The target is the cation efflux system protein CusF from Pseudomonadota, and the binder is an antibody Fv.

Target sequence: MRKVPPFALAALLALASPAWAQSVKATVTKVDPAAGKVTLDHERIPKLDMDAMTMAYKVKDPAMLKDLKSGDKVEFDVDEAGGQYTVTQIQKAK

Starting Fv: VH: EVQLVESGGGLVQPGGSLRLSCAASGFTFSKDFMNWVRQAPGKGLEWVGQIGIKPAGYTTHYAESVKGRFTISRDDSKNSLYLQMNSLKTEDTAVYYCARQDPRRSRNFYWGQGTTVTVSS VL: DIVMTQTPLSLSVTPGQPASISCKSSQSLQSSFGVNYLNWVLQKPGQSPQRLIYEASKRDSGVPDRFSGSGSGTDFTLKISRVEAEDVGVYYCMQSRTLYTFGQGTKLEIK

Folding the sequences together gives this model.
Amino acid sequence: MRKVPPFALAALLALASPAWAQSVKATVTKVDPAAGKVTLDHERIPKLDMDAMTMAYKVKDPAMLKDLKSGDKVEFDVDEAGGQYTVTQIQKAK
Amino acid sequence: EVQLVESGGGLVQPGGSLRLSCAASGFTFSKDFMNWVRQAPGKGLEWVGQIGIKPAGYTTHYAESVKGRFTISRDDSKNSLYLQMNSLKTEDTAVYYCARQDPRRSRNFYWGQGTTVTVSS
Amino acid sequence: DIVMTQTPLSLSVTPGQPASISCKSSQSLQSSFGVNYLNWVLQKPGQSPQRLIYEASKRDSGVPDRFSGSGSGTDFTLKISRVEAEDVGVYYCMQSRTLYTFGQGTKLEIK
């Protein structure tokens, strides 16, 4: 249960992203705000045992798509809930 | 051993309909994206369409040449892929292959033996 | 829509000699992570197609090392260092970055 302090080790949290919240790199290939979906050309997603591919995902909140466009490099997290993949975090990377 | 066996091909007149099936074994069918690819006599390979997996919402995509006339579906409980072809044209005459894409094994592709569709008066 | 263009469309090769096939795409097949989604597929006479190369340069299981793929972005090459009689057939490049698109095919014959 316990991750042990001290929080001066915040770099360890960034390096060892928990299995519950993974930051996966991708490039946006399409944004569909009406359907609440984003198409991502992404690297391997370890928590889903999924290889790199291009796939469309629902987003948890359509507002997450607001500033995204084709060609944007992003980092995202995705979960399987109710039998469906849903992007729970997505943000531009440099 | 991975196997993909297409069936349901035959002779049909223009404007007719035909339903192709692909029976899969030797892998976890429900985890693989599935594709239809065709080859007209003496011609090259042409991608027809794709259906995704359940967590991806079973989304389908089609080549422009078949959009609106062909429908891809799957039944994961039966390890089966289907192609419903309506409003058939003579240019749909081809050998139809099903092909799997395993996203977990770096895009492994496996092809069936094909089933022949002939659209002729 | 990504267009794939192969050259040549036909090759006639003496056994033991090399062969080379070019494939060009209308858009880059390279991801931001350096992966090129370009495949080479062989269809031998009377057989179903089979994949030889994936990710531009990686040989599929059981493919002899005389087959090699190279290239990135929009320009790709398949080379056969020494053609054998069993290599006859039609070679297709296929992009898999956005759905799938095949090239026209290159027929390889022994002569």
């Amino acid at each position: 249960m316990r991750k042990v302090p001290p929080f001066a080790l915040a770099a360890l949290l960034a390096l060892a992203s928990p299995a519950w919240a993974q930051s996966v790199k991708a490039t946006v290939t399409k944004v569909d705000p009406a359907a609440g979906k984003v198409t991502l050309d992404h690297e391997r997603i370890p928590k889903l045992d999924m290889d790199a591919m291009t796939m469309a995902y629902k987003v948890k909140d359509p507002a997450m798509l607001k500033d995204l466009k084709s060609g944007d490099k992003v980092e995202f997290d995705v979960d399987e809930a109710g039998g469906q993949y849903t992007v729970t975090q997505i943000q531009k990377a440099k | 051993e991975v196997q993909l066996v297409e069936s349901g091909g035959g002779l049909v007149q223009p404007g007719g309909s035909l339903r192709l099936s692909c029976a899969a074994s030797g892998f976890t069918f429900s985890k693989d994206f599935m594709n239809w690819v065709r080859q007209a006599p003496g011609k090259g390979l042409e991608w027809v369409g794709q259906i995704g997996i359940k967590p991806a919402g079973y989304t389908t995509h089609y080549a422009e040449s078949v959009k609106g006339r062909f429908t891809i579906s799957r039944d994961d409980s039966k390890n089966s892929l289907y192609l419903q072809m309506n409003s058939l044209k003579t240019e749909d005459t081809a050998v139809y292959y099903c092909a799997r894409q395993d996203p977990r094994r770096s895009r492994n592709f496996y092809w069936g033996q094909g089933t022949t569709v002939t659209v002729s008066s | 829509d990504i267009v794939m263009t192969q050259t040549p469309l036909s090759l006639s090769v003496t056994p033991g000699q090399p062969a080379s096939i070019s494939c060009k795409s209308s858009q880059s097949l390279q991801s931001s992570f350096g992966v090129n989604y370009l495949n080479w597929v062989l269809q031998k006479p009377g057989q179903s197609p089979q994949r030889l190369i994936y990710e531009a340069s990686k040989r599929d299981s059981g493919v002899p090392d005389r087959f090699s793929g190279s290239g990135s972005g929009t320009d790709f090459t398949l080379k056969i260092s020494r053609v054998e009689a069993e290599d006859v057939g039609v070679y297709y490049c296929m992009q898999s970055r956005t759905l799938y698109t095949f090239g026209q095919g290159t027929k390889l014959e022994i002569k």

The site on CusF includes strand residues around T27, D41, M55 and Y85, along with the loop from D49 to A52. Binder residues are marked VH or VL, and unmarked residues belong to CusF. Numbering is sequential along each chain. All structures and binding outcomes here are computed predictions rather than measurements. Each mutant is compared with its parent, the best design up to that point.

## Mutant 1: VH P103R and VL Y37F

VH P103, in CDR-H3, rests on M53 and shares a backbone hydrogen bond with D51. VL Y37, in CDR-L1, grazes A52 and M53. Predicted binding after the two edits is much stronger, and this mutant becomes the parent.

VH R103 keeps the backbone bond, lies against M50, and hydrogen bonds to Y85 and the L48 backbone. Nearby, VH R104 gains a salt bridge with D49, and VH R105 bonds to D51 and A52. VL F37 keeps the same light contacts. CDR-H3 may now suit the acidic loop better, but neither edit can be credited alone.

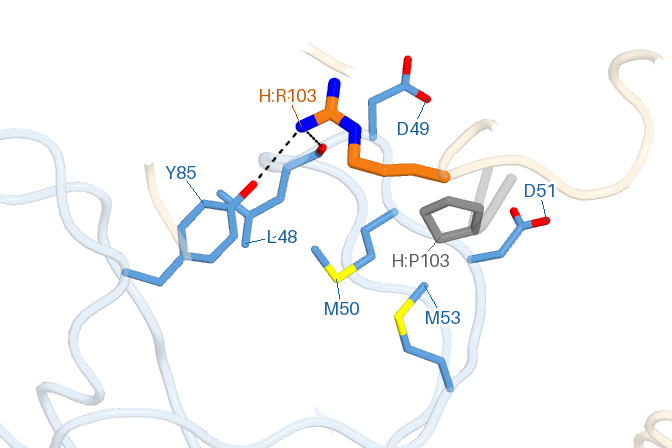
VH P103R, with the old side chain gray, the new one orange, and target residues including L48, M50, D51 and Y85 blue. Throughout, dashed lines are the polar contacts of just the one model drawn; some don't hold up in repeat predictions, and the text doesn't count them.

## Mutant 2: VH A56H and VL S31Y

VH A56, in CDR-H2, lightly touches M55, Q84 and Y85, while VL S31 just reaches D41. The variant shows greatly reduced predicted binding, so the parent stays.

VH H56 sits against M55, Y57 and Y85, and VL Y31 against T29, D41 and T54. Added contact is evidently not enough. A polar imidazole may suit the hydrophobic patch poorly, or the tyrosine may crowd D41.

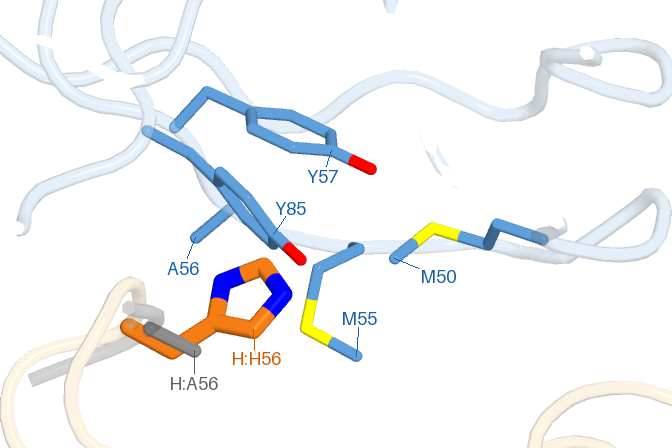
VH A56H beside target M50, M55, Y57 and Y85.

## Mutant 3: VH P55A and VL S32F

VH P55 packs against E80 and Y85 and pairs with the Y85 backbone. VL S32 hydrogen bonds to T27 and D41. With these edits, the modelled association seems to deteriorate sharply, and neither is kept.

The Fv cannot be placed reliably on CusF, so there are no new contacts to explain the result.

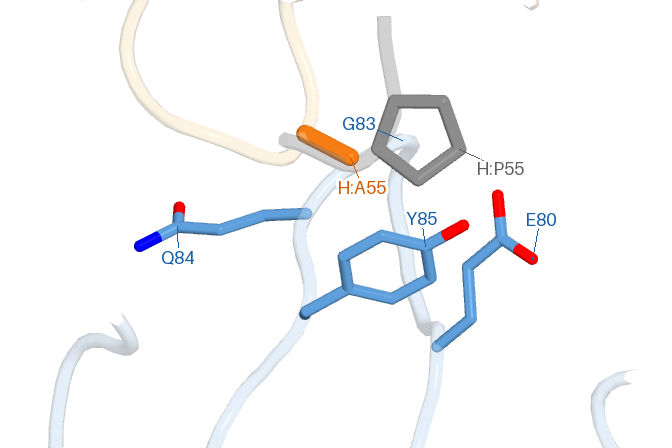
VH P55A beside target E80, Q84 and Y85.

## Mutant 4: VL F37W

VL F37 makes only glancing contact with A52 and M53. If you make VL F37W, predicted binding goes down, so phenylalanine stays.

The tryptophan presses on A52, the Fv shifts, and VL S32 loses its hydrogen bonds to D41. The larger ring probably cannot fit without displacing its neighbours.

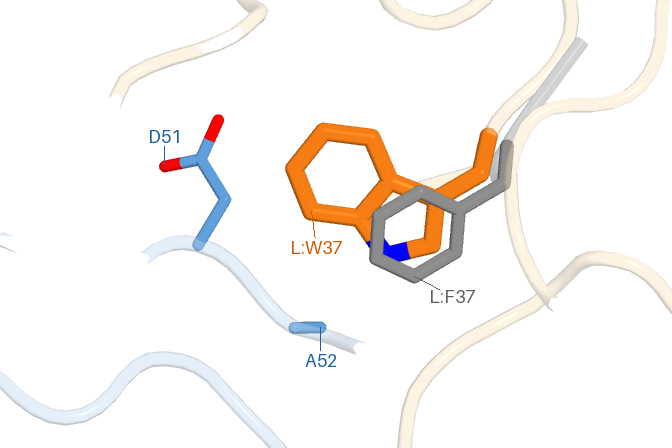
VL F37W near target D51 and A52, with the old binder laid onto the new pose.

## Mutant 5: VL S32V

VL S32 bonds to T27 and D41 through its hydroxyl, and to D41 through its backbone. Computed binding after VL S32V is weaker, and the edit is dropped.

Valine makes none of these bonds and only brushes T27. This single edit suggests that the spot favors a side chain able to hydrogen bond.

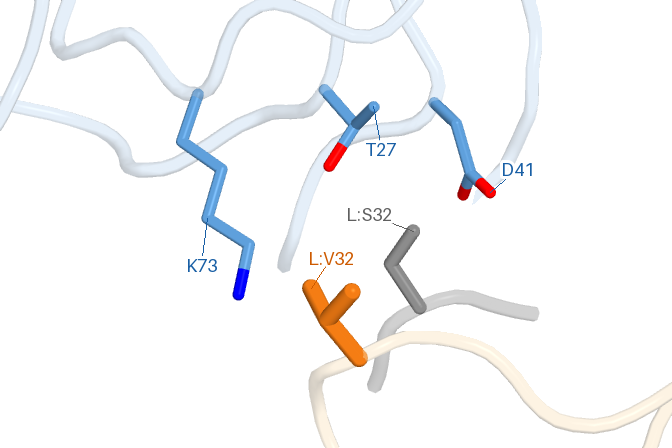
VL S32V beside target T27, D41 and K73.

## Mutant 6: VH P55A and VH R103P

VH P55 contacts E80 and Y85, while VH R103 engages L48, M50, D51 and Y85. This variant shows reduced binding in the prediction, and the parent stands.

VH A55 holds on to Y85 but loses E80. VH P103 retains only the D51 backbone bond, and the contacts that VH R104 and VH R105 gained in mutant 1 disappear. Losses in either loop could account for the decline.

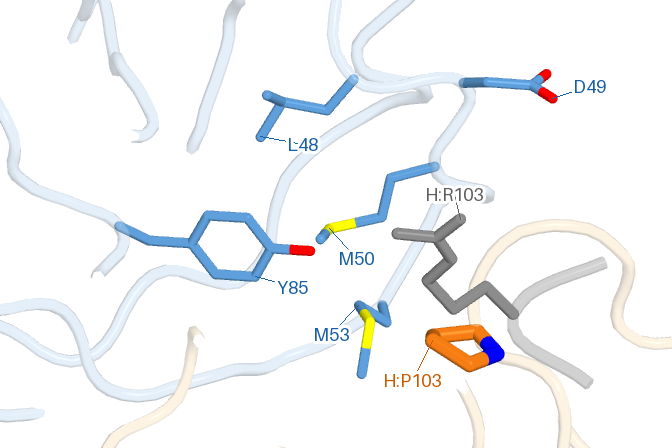
VH R103P beside target L48, D49, M50 and Y85.

## Mutant 7: VH R103P and VL S32D

VH R103 reaches from the acidic loop to Y85, and VL S32 bonds to T27 and D41. With both replaced, the predicted association seems to deteriorate, so neither edit carries forward.

VL D32 keeps a bond to T27 and forms a salt bridge with K73, but loses D41, plausibly through charge repulsion. VH P103 again keeps just its backbone bond. The two effects cannot be separated here.

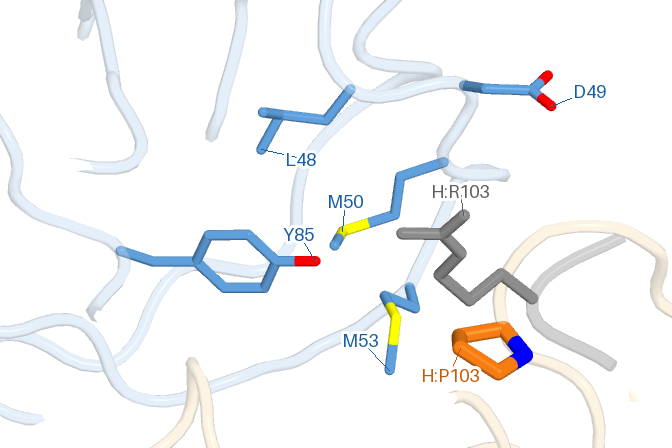
VH R103P with target L48, M50, M53 and Y85.

## Mutant 8: VH G52L

VH G52, in CDR-H2, has no consistent contact with CusF. If you make VH G52L, predicted binding goes up, and this mutant becomes the parent.

The leucine only skims M55, but VH F33 now packs against M53. Leucine may fill space or steady the loop beside these methionines, since its direct contact explains little.

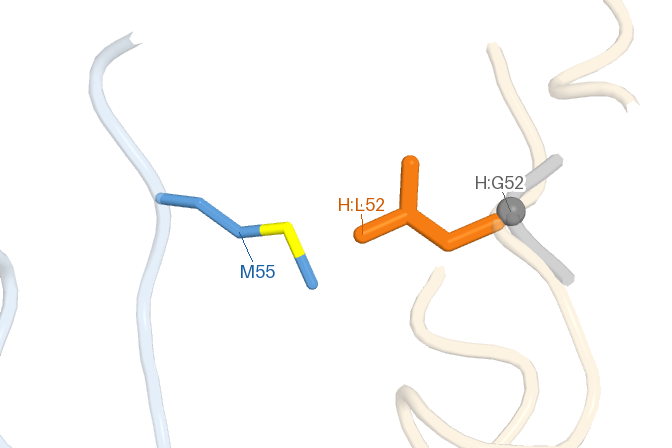
VH G52L beside target M55.

## Mutant 9: VH G57L and VL R97T

VH G57 grazes Q84, and VL R97, in CDR-L3, forms a salt bridge with D41. Modelled binding after these edits is much weaker, and both are discarded.

VH L57 leans on Q84, while VL T97 loses the salt bridge and scarcely reaches T54. CDR-H3 also gives up contacts with M50 and A52. The missing charge pair is a likely cost, though replacing glycine could also strain CDR-H2.

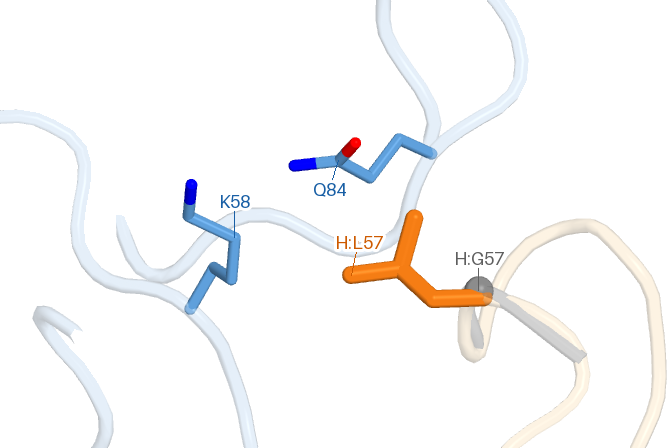
VH G57L beside target K58 and Q84.

## Mutant 10: VH I53N and VH R103P

VH I53 lies against Y85, and VH R103 contacts L48, M50 and D51. The variant shows essentially unchanged predicted binding, and the parent is retained.

VH N53 has little contact with Y85, and VH P103 keeps only its D51 backbone bond. New bonds from VH S106 to D51, plus VH F33 packing against M55, may offset the losses.

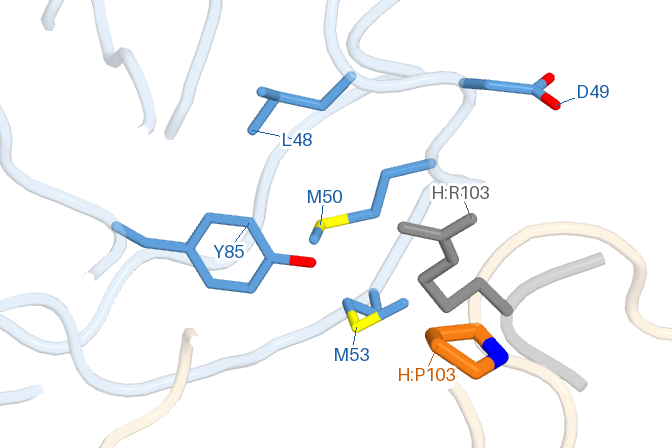
VH R103P near target L48, D49 and M50.

## Mutant 11: VH I53R

VH I53 offers Y85 a compact, nonpolar surface. With VH I53R, the computed association seems to deteriorate severely, so isoleucine stays.

Arginine trades that packing for a hydrogen bond to Y85. Since asparagine is tolerated in mutant 10, lost packing alone is an unlikely cause. Arginine's length or charge may be the problem.

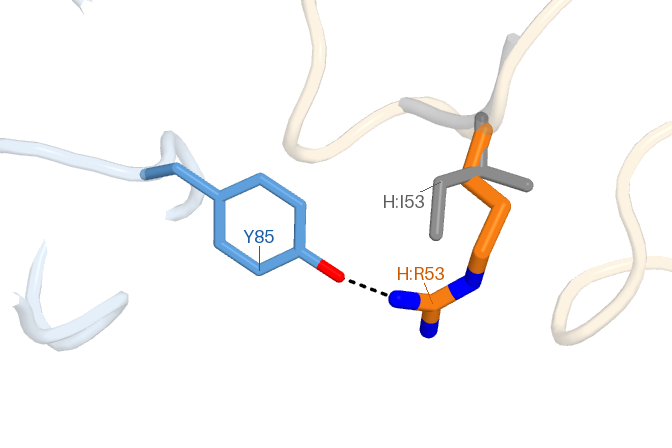
VH I53R beside target Y85.

## Mutant 12: VH A56F

In this parent, VH A56 rests on Y85. If you make VH A56F, expected binding goes up, and the mutant becomes the parent.

The ring nestles among M50, M55, Y57 and Y85, and VH F33 gains M55, although VH I53 loses Y85 and VH P55 loses E80. Methionines and tyrosines probably favor a nonpolar aromatic partner. Histidine reaches much the same patch in mutant 2, but it is more polar and comes with a second edit.

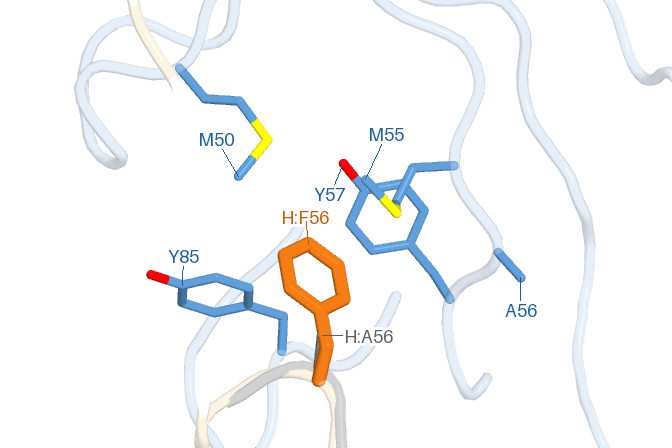
VH A56F beside target M50, M55, Y57 and Y85.

## Mutant 13: VH R103P

VH R103 now lies along D49 and M50 and bonds to D51 and Y85. Predicted binding after VH R103P alone is about the same, and the parent keeps its arginine.

Proline preserves the D51 backbone bond, while VH R105 takes over the D49 salt bridge from VH R104. The arginine side chain thus appears dispensable in this parent, perhaps because CDR-H3 has other ways to meet the acidic loop.

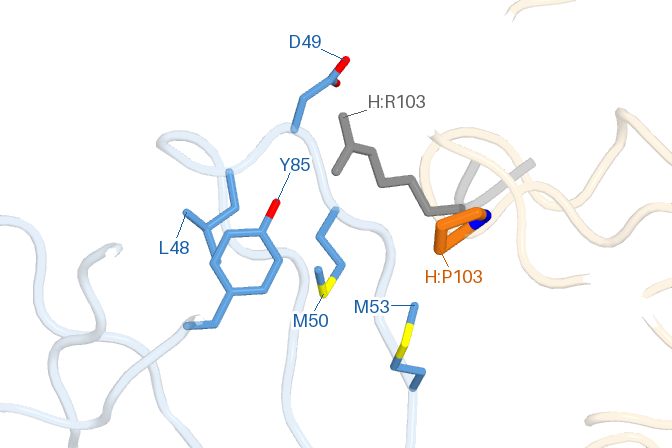
VH R103P with target D49, M50 and Y85.

## Mutant 14: VH F56S and VH R103P

VH F56 contacts M50, M55, Y57 and Y85, and VH R103 meets the acidic loop and Y85. This variant shows reduced modelled binding and is set aside.

VH S56 merely brushes M55 and Y85, and VH P103 keeps its backbone bond. Because VH R103P alone changes little in the same parent, the decline points to the loss of aromatic packing.

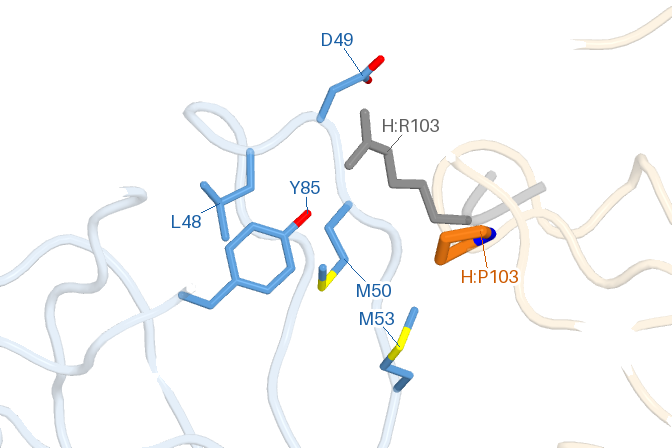
VH R103P near target D49, M50, M53 and Y85.

## Mutant 15: VH R104Y and VL S32Y

VH R104 packs against D49 and forms a salt bridge with it, while VL S32 bonds to T27 and D41. With the two tyrosines, the predicted association seems to deteriorate, and the parent stays.

VH Y104 still touches D49 but cannot pair with its charge. VL Y32 lies against K73 and keeps only the backbone bond to D41. Either loss of polar contact could be responsible.

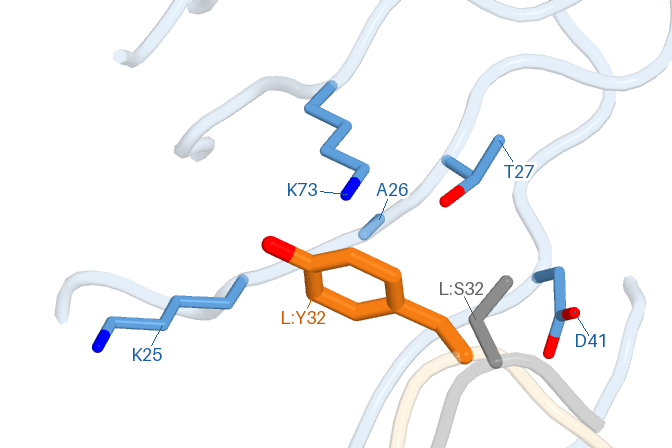
VL S32Y beside target T27, D41 and K73.

## Mutant 16: VH G57Y and VL F33H

VH G57 just reaches Q84, and VL F33 covers K25, A26, H42 and E43. If you make both edits, computed binding goes down steeply, so neither is kept.

VH Y57 contacts K58 and Q84 and hydrogen bonds to the latter. VL H33 retains H42 and E43 but loses K25 and A26. The reduced packing may matter, as may the loss of glycine, which this mutant shares with mutant 9.

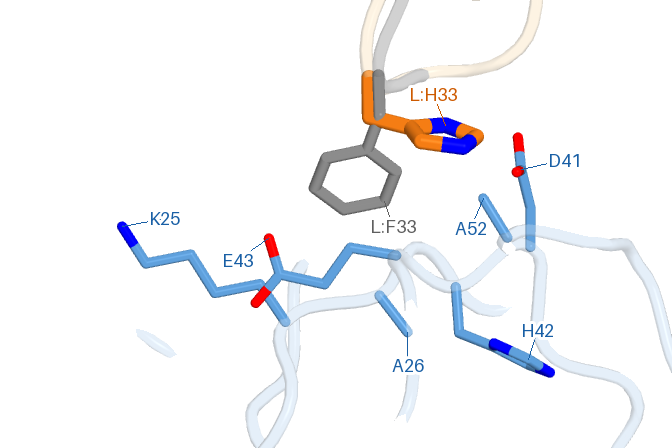
VL F33H beside target K25, A26, H42 and E43.

## The best design and what CusF favors

Mutant 12 is the best overall, with predicted binding far stronger than that of the starting Fv. It carries VH G52L, VH A56F, VH P103R and VL Y37F.

Final Fv: VH: EVQLVESGGGLVQPGGSLRLSCAASGFTFSKDFMNWVRQAPGKGLEWVGQILIKPFGYTTHYAESVKGRFTISRDDSKNSLYLQMNSLKTEDTAVYYCARQDRRRSRNFYWGQGTTVTVSS VL: DIVMTQTPLSLSVTPGQPASISCKSSQSLQSSFGVNFLNWVLQKPGQSPQRLIYEASKRDSGVPDRFSGSGSGTDFTLKISRVEAEDVGVYYCMQSRTLYTFGQGTKLEIK

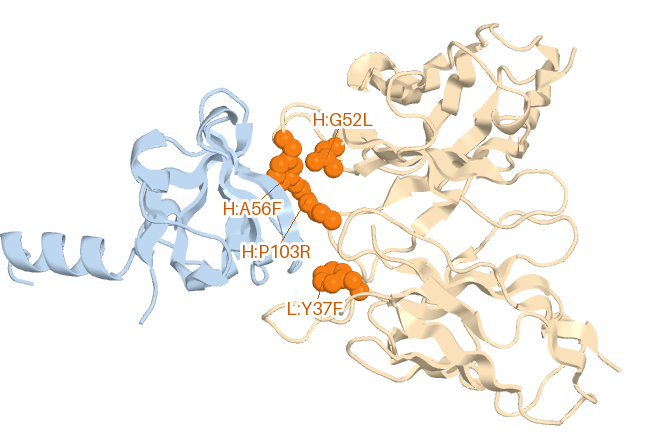
The whole final complex, with CusF pale blue, the Fv pale orange, and side chains that differ from the start as orange spheres.

The predictions favor nonpolar cover for the target's methionines and tyrosines: phenylalanine at VH 56, leucine at VH 52, and VH F33 over M53 and M55, with VH P55 pairing with the Y85 backbone. At the acidic loop, they favor a backbone bond from VH 103 to D51 and a CDR-H3 arginine near D49. In the final design, arginine and proline serve about equally at VH 103.

On the light chain, they favor a small hydrogen-bonding serine at VL 32 for T27 and D41. The ring of VL F33 and the VL R97 salt bridge also look worth keeping, as does VH G57, although these three are changed only in double mutants.

The predictions argue against arginine at VH 53, serine at VH 56, valine at VL 32 and tryptophan at VL 37. Less certainly, they also disfavor acidic or bulky residues at VL 32, histidine at VH 56 and alanine at VH 55.